User: The target is antitoxin HicB from Bacteroidales: MKGLTMKTIKVIIEQAEHNYCAYLEGISGFTTIGSTIEELKANMCEVIKIMKDECEEHNYEFPEELKGEYELLYQMDVKSVLEFYTGIFTKAGLERITGINQKQLWHYASGGRRPRPEQALKIETALHKLGKELLSINL
The starting nanobody is: QLQLVESGGGLVQAGGSLRLSCTASGSALLMGWFRQGPGKEREFVASIFVISGYTYYVDSVKGRFTISRDNAKNTLYLQMNSLKSEDTAVYYCAARRSAATKGYDHWGKGTRVTVSS

Computed backbone of the complex, before any changes:
């Protein structure tokens, strides 16, 4: 199926204290929030459609990347996730959960160092494992 | 449903300034200002995407008018500088809550701006 590959547009999700924020990577003007990831995704689709309508109504140029067929790839920002959880867990606790040195976690959370894909996956896997353990708690 | 209440209109001399306010009772994805001069159809002035802050202006007001929001007060503003007699109109606050409707689906009652020479 050569030539039918859809464009992929990355949507960066930042975890905030009370909600989630999202924006299109590399395309300005497309930002939204949501209380859940599902709501956020729906709101992004709405914002894109409203922006298209506004550009057509006022004869402004709509981003070329969003013309034609594309798909949205949602990816959470590791820095924002770690910043959020340092407000809940101690640095030692996050190290115990992830197996990543506290100093290195601090560099990721502060933006001083960007984790490689392998490190990002390690963090994700640890948080998923914790989530499964938390769901099994019966009191 | 969503209620929009404008204020800040009045009489001003050409070259002067006014700031219009619009308080909203709820949320919207897109907000804007429209105006209707005597004997004219309602026309678009400016719009702002509530979350991103991205804005659009009709050419005749670019550089003179600034649309903005105070999210904490749920209030939309239009700062109008270097006013001209052709800016005389009733100014309406408008909102679009979703992509399900076409265009702006909520409107205020308007506030009058008169620019004298």
């Amino acid at each position: 199926m050569k030539g039918l590959t859809m464009k992929t547009i990355k949507v960066i999700i930042e975890q905030a204290e009370h909600n989630y924020c999202a924006y299109l990577e590399g395309i300005s003007g497309f930002t939204t929030i949501g209380s859940t990831i599902e709501e956020l995704k729906a709101n992004m689709c709405e914002v894109i459609k409203i922006m298209k309508d506004e550009c057509e109504e006022h004869n402004y140029e709509f981003p070329e990347e969003l013309k034609g067929e594309y798909e949205l790839l949602y990816q959470m920002d590791v820095k924002s996730v770690l910043e959020f959880y340092t407000g809940i867990f101690t640095k030692a606790g996050l190290e115990r959960i992830t197996g990543i040195n506290q100093k290195q976690l601090w560099h990721y959370a502060s933006g001083g160092r960007r984790p490689r894909p392998e490190q990002a996956l390690k963090i994700e896997t640890a948080l998923h494992k914790l989530g499964k353990e938390l769901l099994s708690i019966n009191l | 449903q969503l209620q929009l209440v404008e204020s800040g209109g009045g009489l001003v001399q050409a070259g002067g300034s006014l700031r219009l306010s619009c308080t909203a009772s709820g949320s919207a994805l897109l907000m804007g200002w429209f105006r209707q001069g005597p004997g004219k159809e309602r026309e678009f002035v400016a719009s702002i995407f509530v979350i991103s802050g991205y804005t659009y202006y009709v050419d005749s007001v670019k550089g003179r008018f600034t649309i903005s929001r105070d999210n904490a007060k749920n209030t939309l503003y239009l700062q109008m500088n270097s006013l001209k007699s052709e800016d005389t109109a009733v100014y309406y606050c408008a909102a679009r809550r979703s992509a399900a409707t076409k265009g702006y689906d909520h409107w205020g009652k308007g506030t009058r701006v008169t620019v004298s020479s």

Advisor: All structures and binding effects discussed here are predicted by computation rather than measured.

User: Numbering each chain sequentially, what happens when the nanobody takes serine 98 to asparagine and alanine 100 to serine?

Advisor: Predicted affinity stays about the same, so the starting design is kept. Binder residue 98 only grazes the target's Glu46 and Ile50 in either form, and residue 100 has no lasting contact before or after.

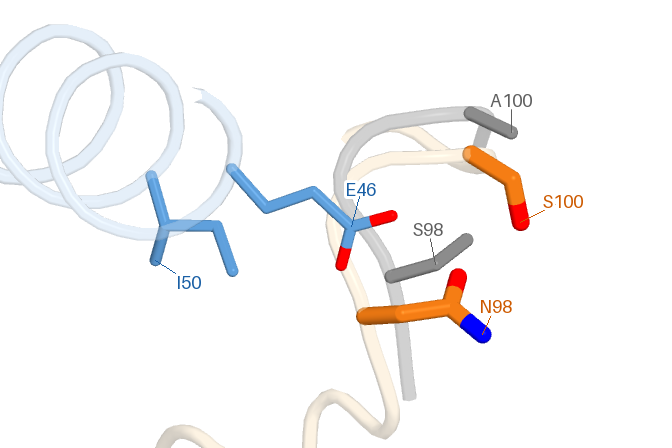
Serine 98 to asparagine and alanine 100 to serine, with old side chains gray, new ones orange, and target Glu46 and Ile50 blue. Dashes in these pictures mark polar contacts in a single prediction; a bond that most other predictions lack is treated as absent in the text.

User: What about phenylalanine 49 to valine with arginine 96 to asparagine?

Advisor: This mutant is predicted to diminish binding greatly. The binder's Phe49 rests against target Ile50, Met51 and Glu54, while its Arg96 touches Ile50 and forms a salt bridge with Asp53 on the same helix. The mutant cannot be placed reliably. Losing a broad ring and a positive charge could each be costly, but their effects cannot be separated here.

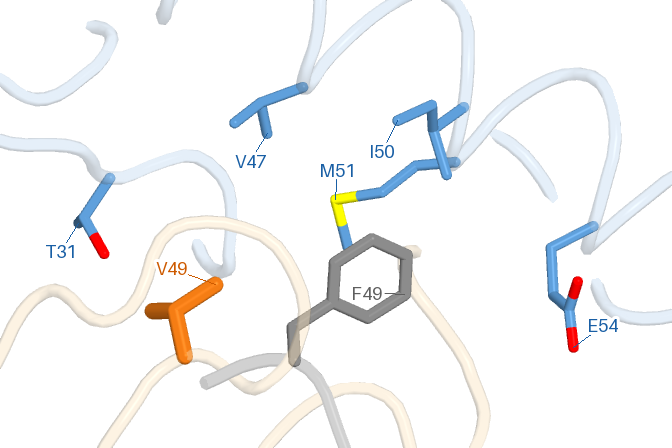
Phenylalanine 49 to valine, with target Val47, Ile50, Met51 and Glu54.

User: And isoleucine 51 to threonine?

Advisor: Predicted affinity decreases. The binder's Ile51 lies along a target strand, against Thr31, Thr32 and Ile33. No dependable complex emerges for the mutant, but the smaller, more polar threonine probably covers that strand less well.

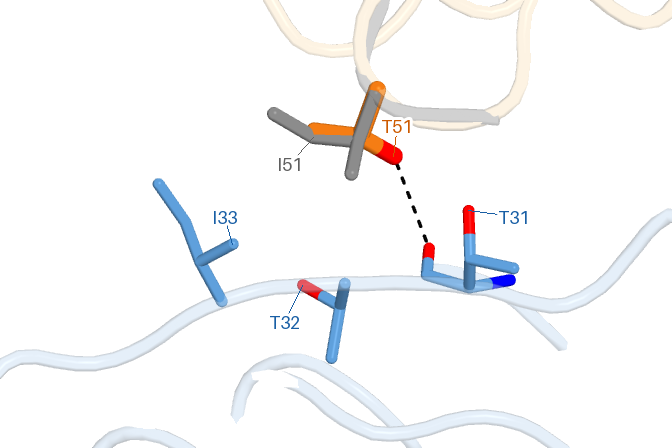
Isoleucine 51 to threonine, with target Thr31, Thr32 and Ile33.

User: How does leucine 30 to isoleucine fare?

Advisor: It is predicted to diminish binding. The binder's Leu30 leans on target Ile50, and the mutant's contacts are uncertain. Since both side chains have the same size and are hydrophobic, shape may be the issue: isoleucine branches closer to the backbone.

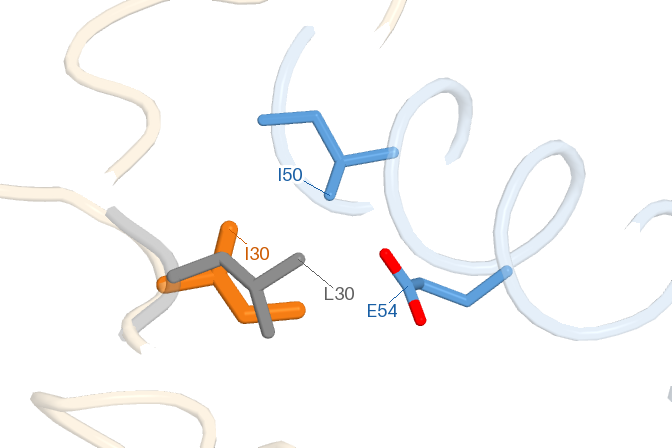
Leucine 30 to isoleucine, with target Ile50 and Glu54.

User: What if phenylalanine 49 to leucine accompanies isoleucine 51 to threonine?

Advisor: Predicted affinity decreases sharply against the best design so far. The original pair covers the target helix around Ile50 and the strand from Thr31 to Ile33, whereas the mutant has no trustworthy placement. The threonine mutation alone costs less, which suggests that removing the aromatic ring adds to the loss.

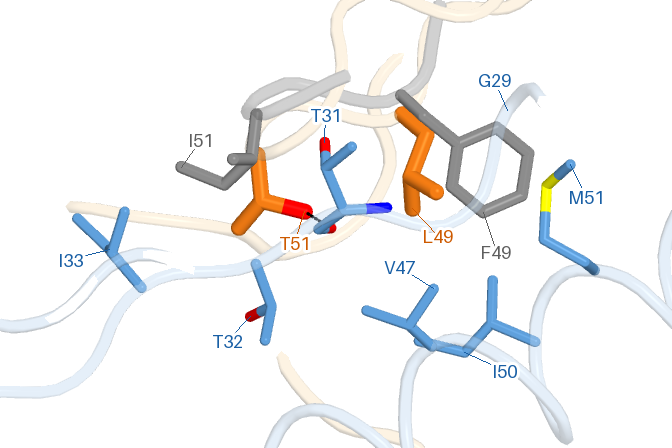
Phenylalanine 49 to leucine and isoleucine 51 to threonine, with target Thr31, Thr32, Ile33, Ile50 and Met51.

User: What do serine 47 to glycine and serine 98 to threonine do?

Advisor: Together they are predicted to diminish binding greatly. The binder's Ser47 hydrogen-bonds to target Glu54, while its Ser98 only brushes the helix. The new arrangement is unresolved. Glycine has no hydroxyl to offer the glutamate, a plausible cause, although the threonine may contribute too.

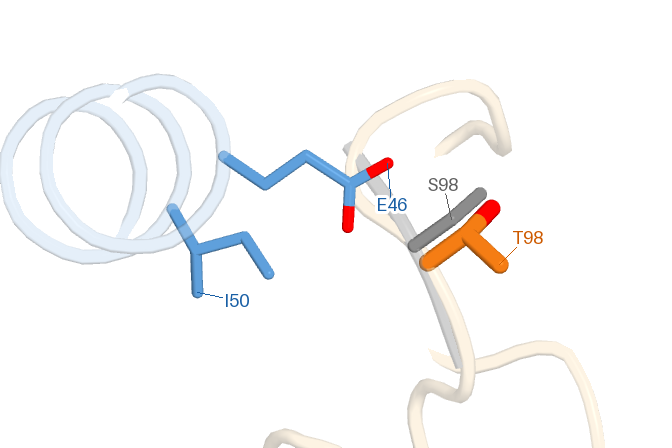
Serine 98 to threonine, with target Glu46 and Ile50.

User: How about serine 47 to tyrosine with tyrosine 56 to leucine?

Advisor: There is a large decrease in predicted affinity. Originally the binder's Ser47 bonds to target Glu54, and its Tyr56 nestles against target Met51, Glu54, Cys55 and Tyr60. With no reliable structure for the mutant, the reasons are conjecture: tyrosine may crowd the serine's space, and leucine may cover less than a ring does.

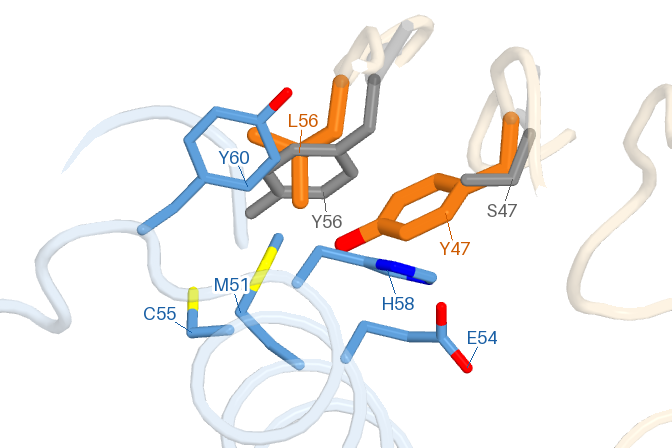
Serine 47 to tyrosine and tyrosine 56 to leucine, with target Met51, Glu54, Cys55, His58 and Tyr60.

User: And leucine 29 to isoleucine with serine 52 to tyrosine?

Advisor: The pair is predicted to diminish binding severely. The binder's Leu29 touches target Ile50. Its Ser52 sits against target Gly29 and Thr31, hydrogen-bonding to the glycine's backbone. The new contacts are unclear, but altered branching at 29, added bulk at 52, or both could spoil the fit.

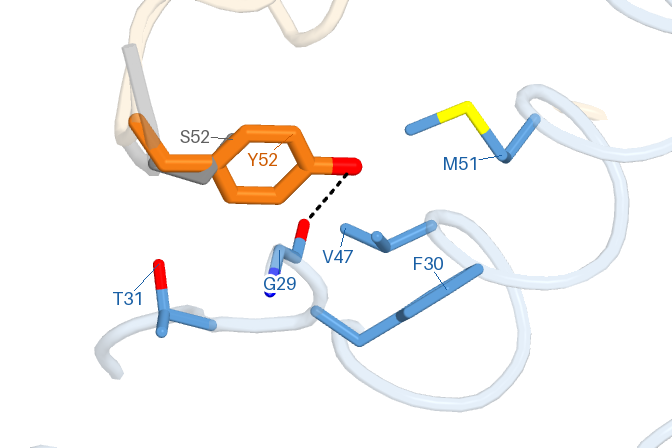
Serine 52 to tyrosine, with target Gly29, Phe30, Thr31, Val47 and Met51.

User: What does phenylalanine 49 to leucine do alone?

Advisor: Predicted affinity decreases steeply. Leucine's position is uncertain, but this single mutation shows how much the design depends on the ring lying over target Ile50, Met51 and Glu54. Being hydrophobic is apparently not enough here, and phenylalanine's size and flat face probably matter.

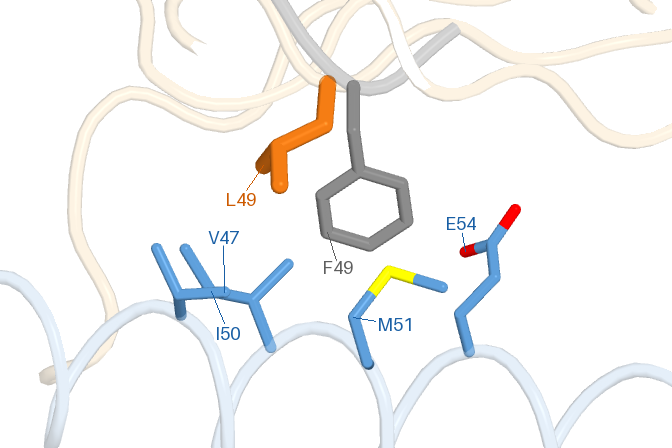
Phenylalanine 49 to leucine, with target Val47, Ile50, Met51 and Glu54.

User: What about threonine 55 to serine with serine 98 to asparagine?

Advisor: This mutant is predicted to boost binding and becomes the best design so far, so both mutations carry forward. Binder residue 55 has no stable target contact in either form, and residue 98 still only skims target Glu46 and Ile50.

Elsewhere, binder Leu30 gains contact with target Glu54, and binder Lys102 with target Asp53. Glu54 also loses its contact with binder Tyr56 and its hydrogen bond to binder Tyr104. These exchanges do not clearly explain the gain. An indirect effect on loop shape is possible, and neither mutation is tested alone.

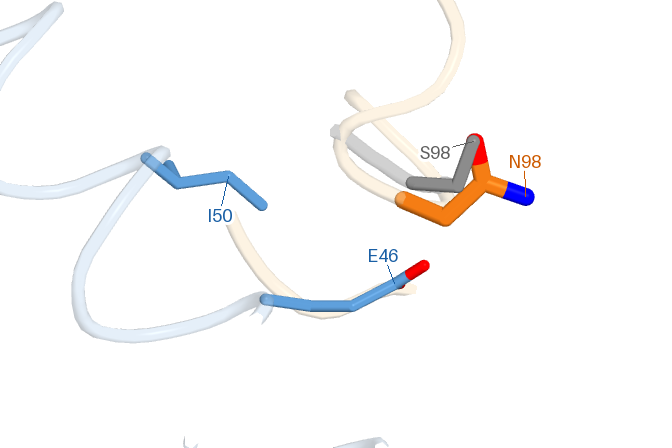
Serine 98 to asparagine, with target Glu46 and Ile50.

User: From there, what do tyrosine 54 to phenylalanine and arginine 96 to alanine do?

Advisor: Predicted affinity decreases greatly. The binder's Tyr54 contacts target Gly29 and Met51, and its Arg96 touches target Ile50 and pairs with Asp53. The mutant has no convincing placement. Alanine cannot form that salt bridge, though the missing tyrosine hydroxyl may also matter.

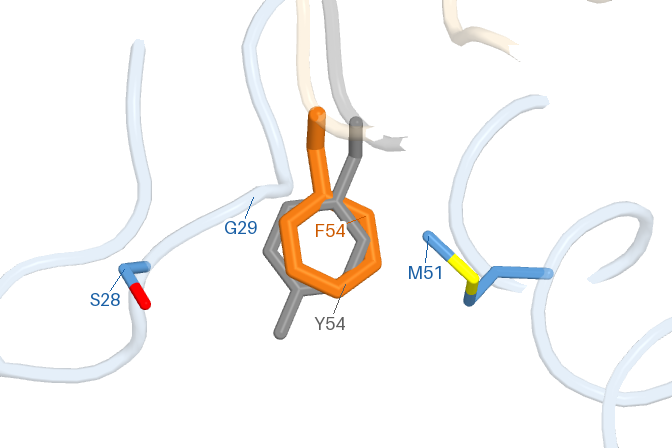
Tyrosine 54 to phenylalanine, with target Ser28, Gly29 and Met51.

User: How does leucine 30 to aspartate fare?

Advisor: It is predicted to diminish binding drastically. In the best design so far, Leu30 rests on target Ile50 and Glu54. The mutant's own arrangement is uncertain, but aspartate there would put a negative charge beside a hydrophobic side chain and another acid. That could explain why it costs more than isoleucine.

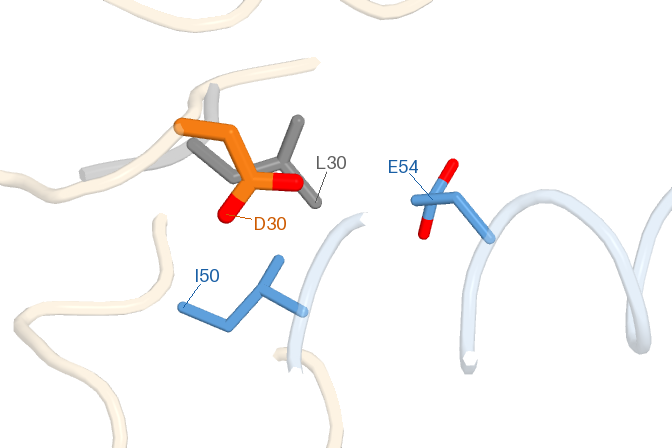
Leucine 30 to aspartate, overlaid on the earlier design's pose, with target Ile50 and Glu54.

User: And serine 52 to tyrosine by itself?

Advisor: A large decrease in predicted affinity follows, even with binder Leu29 intact. Serine tucks against target Gly29 and Thr31 and bonds to the Gly29 backbone. No reliable complex is available for tyrosine, which is probably too bulky to approach so closely.

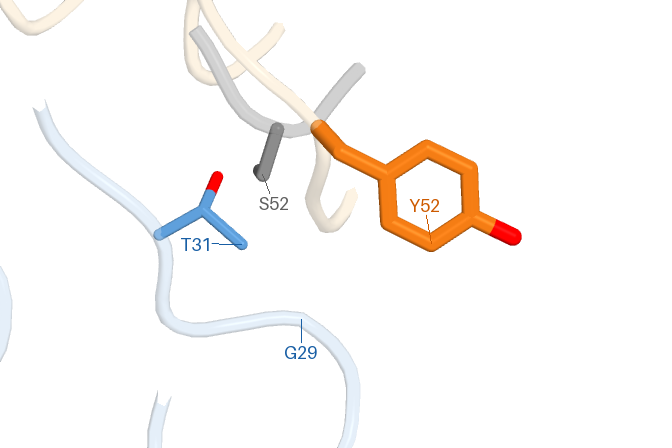
Serine 52 to tyrosine, with target Gly29 and Thr31.

User: What happens with phenylalanine 49 to tyrosine and tyrosine 54 to phenylalanine?

Advisor: The swap is predicted to diminish binding greatly. The binder's Phe49 meets target Ile50, Met51 and Glu54, and its Tyr54 meets target Gly29 and Met51. Where the new rings settle is unclear. Burying a hydroxyl at 49 could be unfavorable, as could removing one at 54.

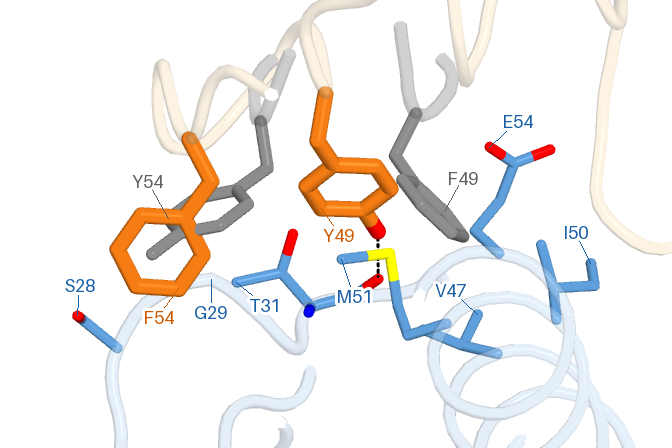
Phenylalanine 49 to tyrosine and tyrosine 54 to phenylalanine, with target Gly29, Val47, Ile50, Met51 and Glu54.

User: What about tyrosine 56 to phenylalanine?

Advisor: Predicted affinity increases greatly, making this the best design so far, and the mutation is kept. Just before the change, binder Tyr56 touches only target Met51 and Tyr60. Phe56 keeps both and adds the target's Glu54, Cys55 and His58. A hydroxyl is costly to bury without a partner, so removing it may let the ring settle closer to the helix.

Binder Phe49 also trades contact with target Glu54 for Val47, binder Tyr104 regains its hydrogen bond to Glu54, and binder Lys102 leaves target Asp53.

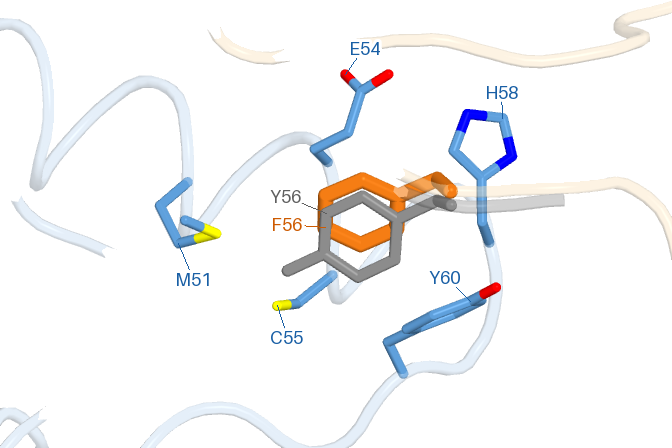
Tyrosine 56 to phenylalanine, with target Met51, Glu54, Cys55, His58 and Tyr60.

User: And serine 52 to aspartate?

Advisor: It is predicted to diminish binding. Aspartate still touches target Gly29 and gains contact and a hydrogen bond with Thr31, but serine's bond to the Gly29 backbone disappears. Binder Tyr54 picks up target Ser28, while binder Leu29 and Phe49 both lose target Val47. The new polar contact apparently does not repay the lost backbone bond and hydrophobic packing.

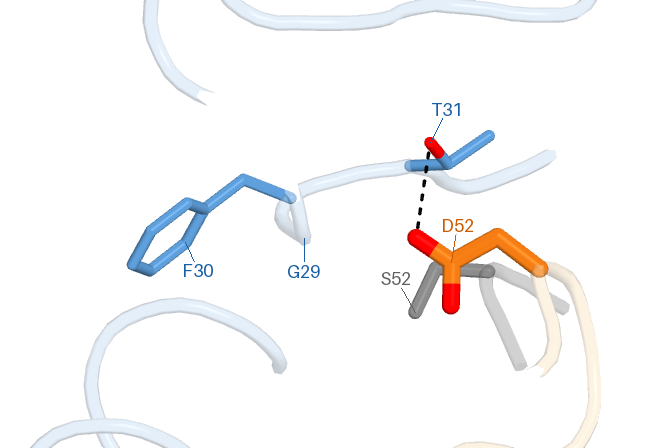
Serine 52 to aspartate, with target Gly29, Phe30 and Thr31.

User: Which design is best overall?

Advisor: It combines threonine 55 to serine, tyrosine 56 to phenylalanine and serine 98 to asparagine. Its predicted affinity is far higher than the starting design's, and its interface is modelled with moderate confidence.

Its sequence is: QLQLVESGGGLVQAGGSLRLSCTASGSALLMGWFRQGPGKEREFVASIFVISGYSFYVDSVKGRFTISRDNAKNTLYLQMNSLKSEDTAVYYCAARRNAATKGYDHWGKGTRVTVSS

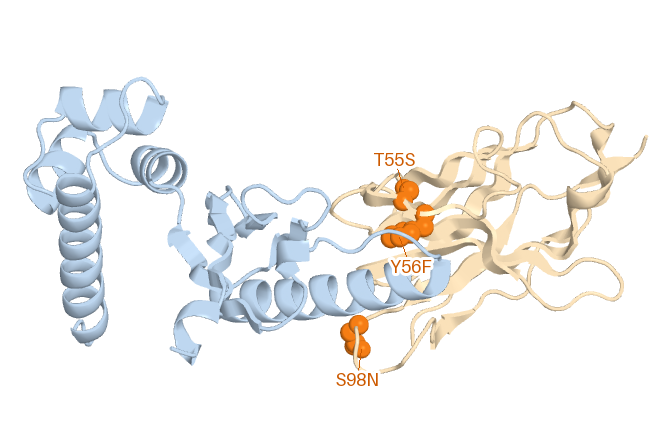
The whole final complex, with the target pale blue, the binder pale orange and the side chains that differ from the start as orange spheres.

User: What does this target want from a binder?

Advisor: The predictions favor well-shaped hydrophobic side chains along the target helix bearing Val47, Ile50 and Met51. The clearest cases are phenylalanine at binder positions 49 and 56 and leucine at 30, with Leu29 also covering this surface. Beside the helix, they favor isoleucine at binder position 51 against the target strand, and a small serine at 52 bonding to the target's Gly29 backbone.

Polar contacts surround this core. Binder Ser47 and Tyr104 hydrogen-bond to target Glu54, binder Arg96 pairs with target Asp53, and the backbones of binder Tyr57 and Ala99 bond to target Tyr60 and Glu46, respectively. These look worth preserving, although no single mutation tests them. Binder Ser55 and Asn98 are favored as a pair despite making little direct contact.

The predictions argue against a smaller aliphatic residue at binder position 49, altered branching or negative charge at 30, a smaller polar residue at 51, and bulk or negative charge at 52. Removing a tyrosine hydroxyl is favored at 56, but that lesson should not be extended to 54, where it appears only in double mutants with much lower predicted affinity.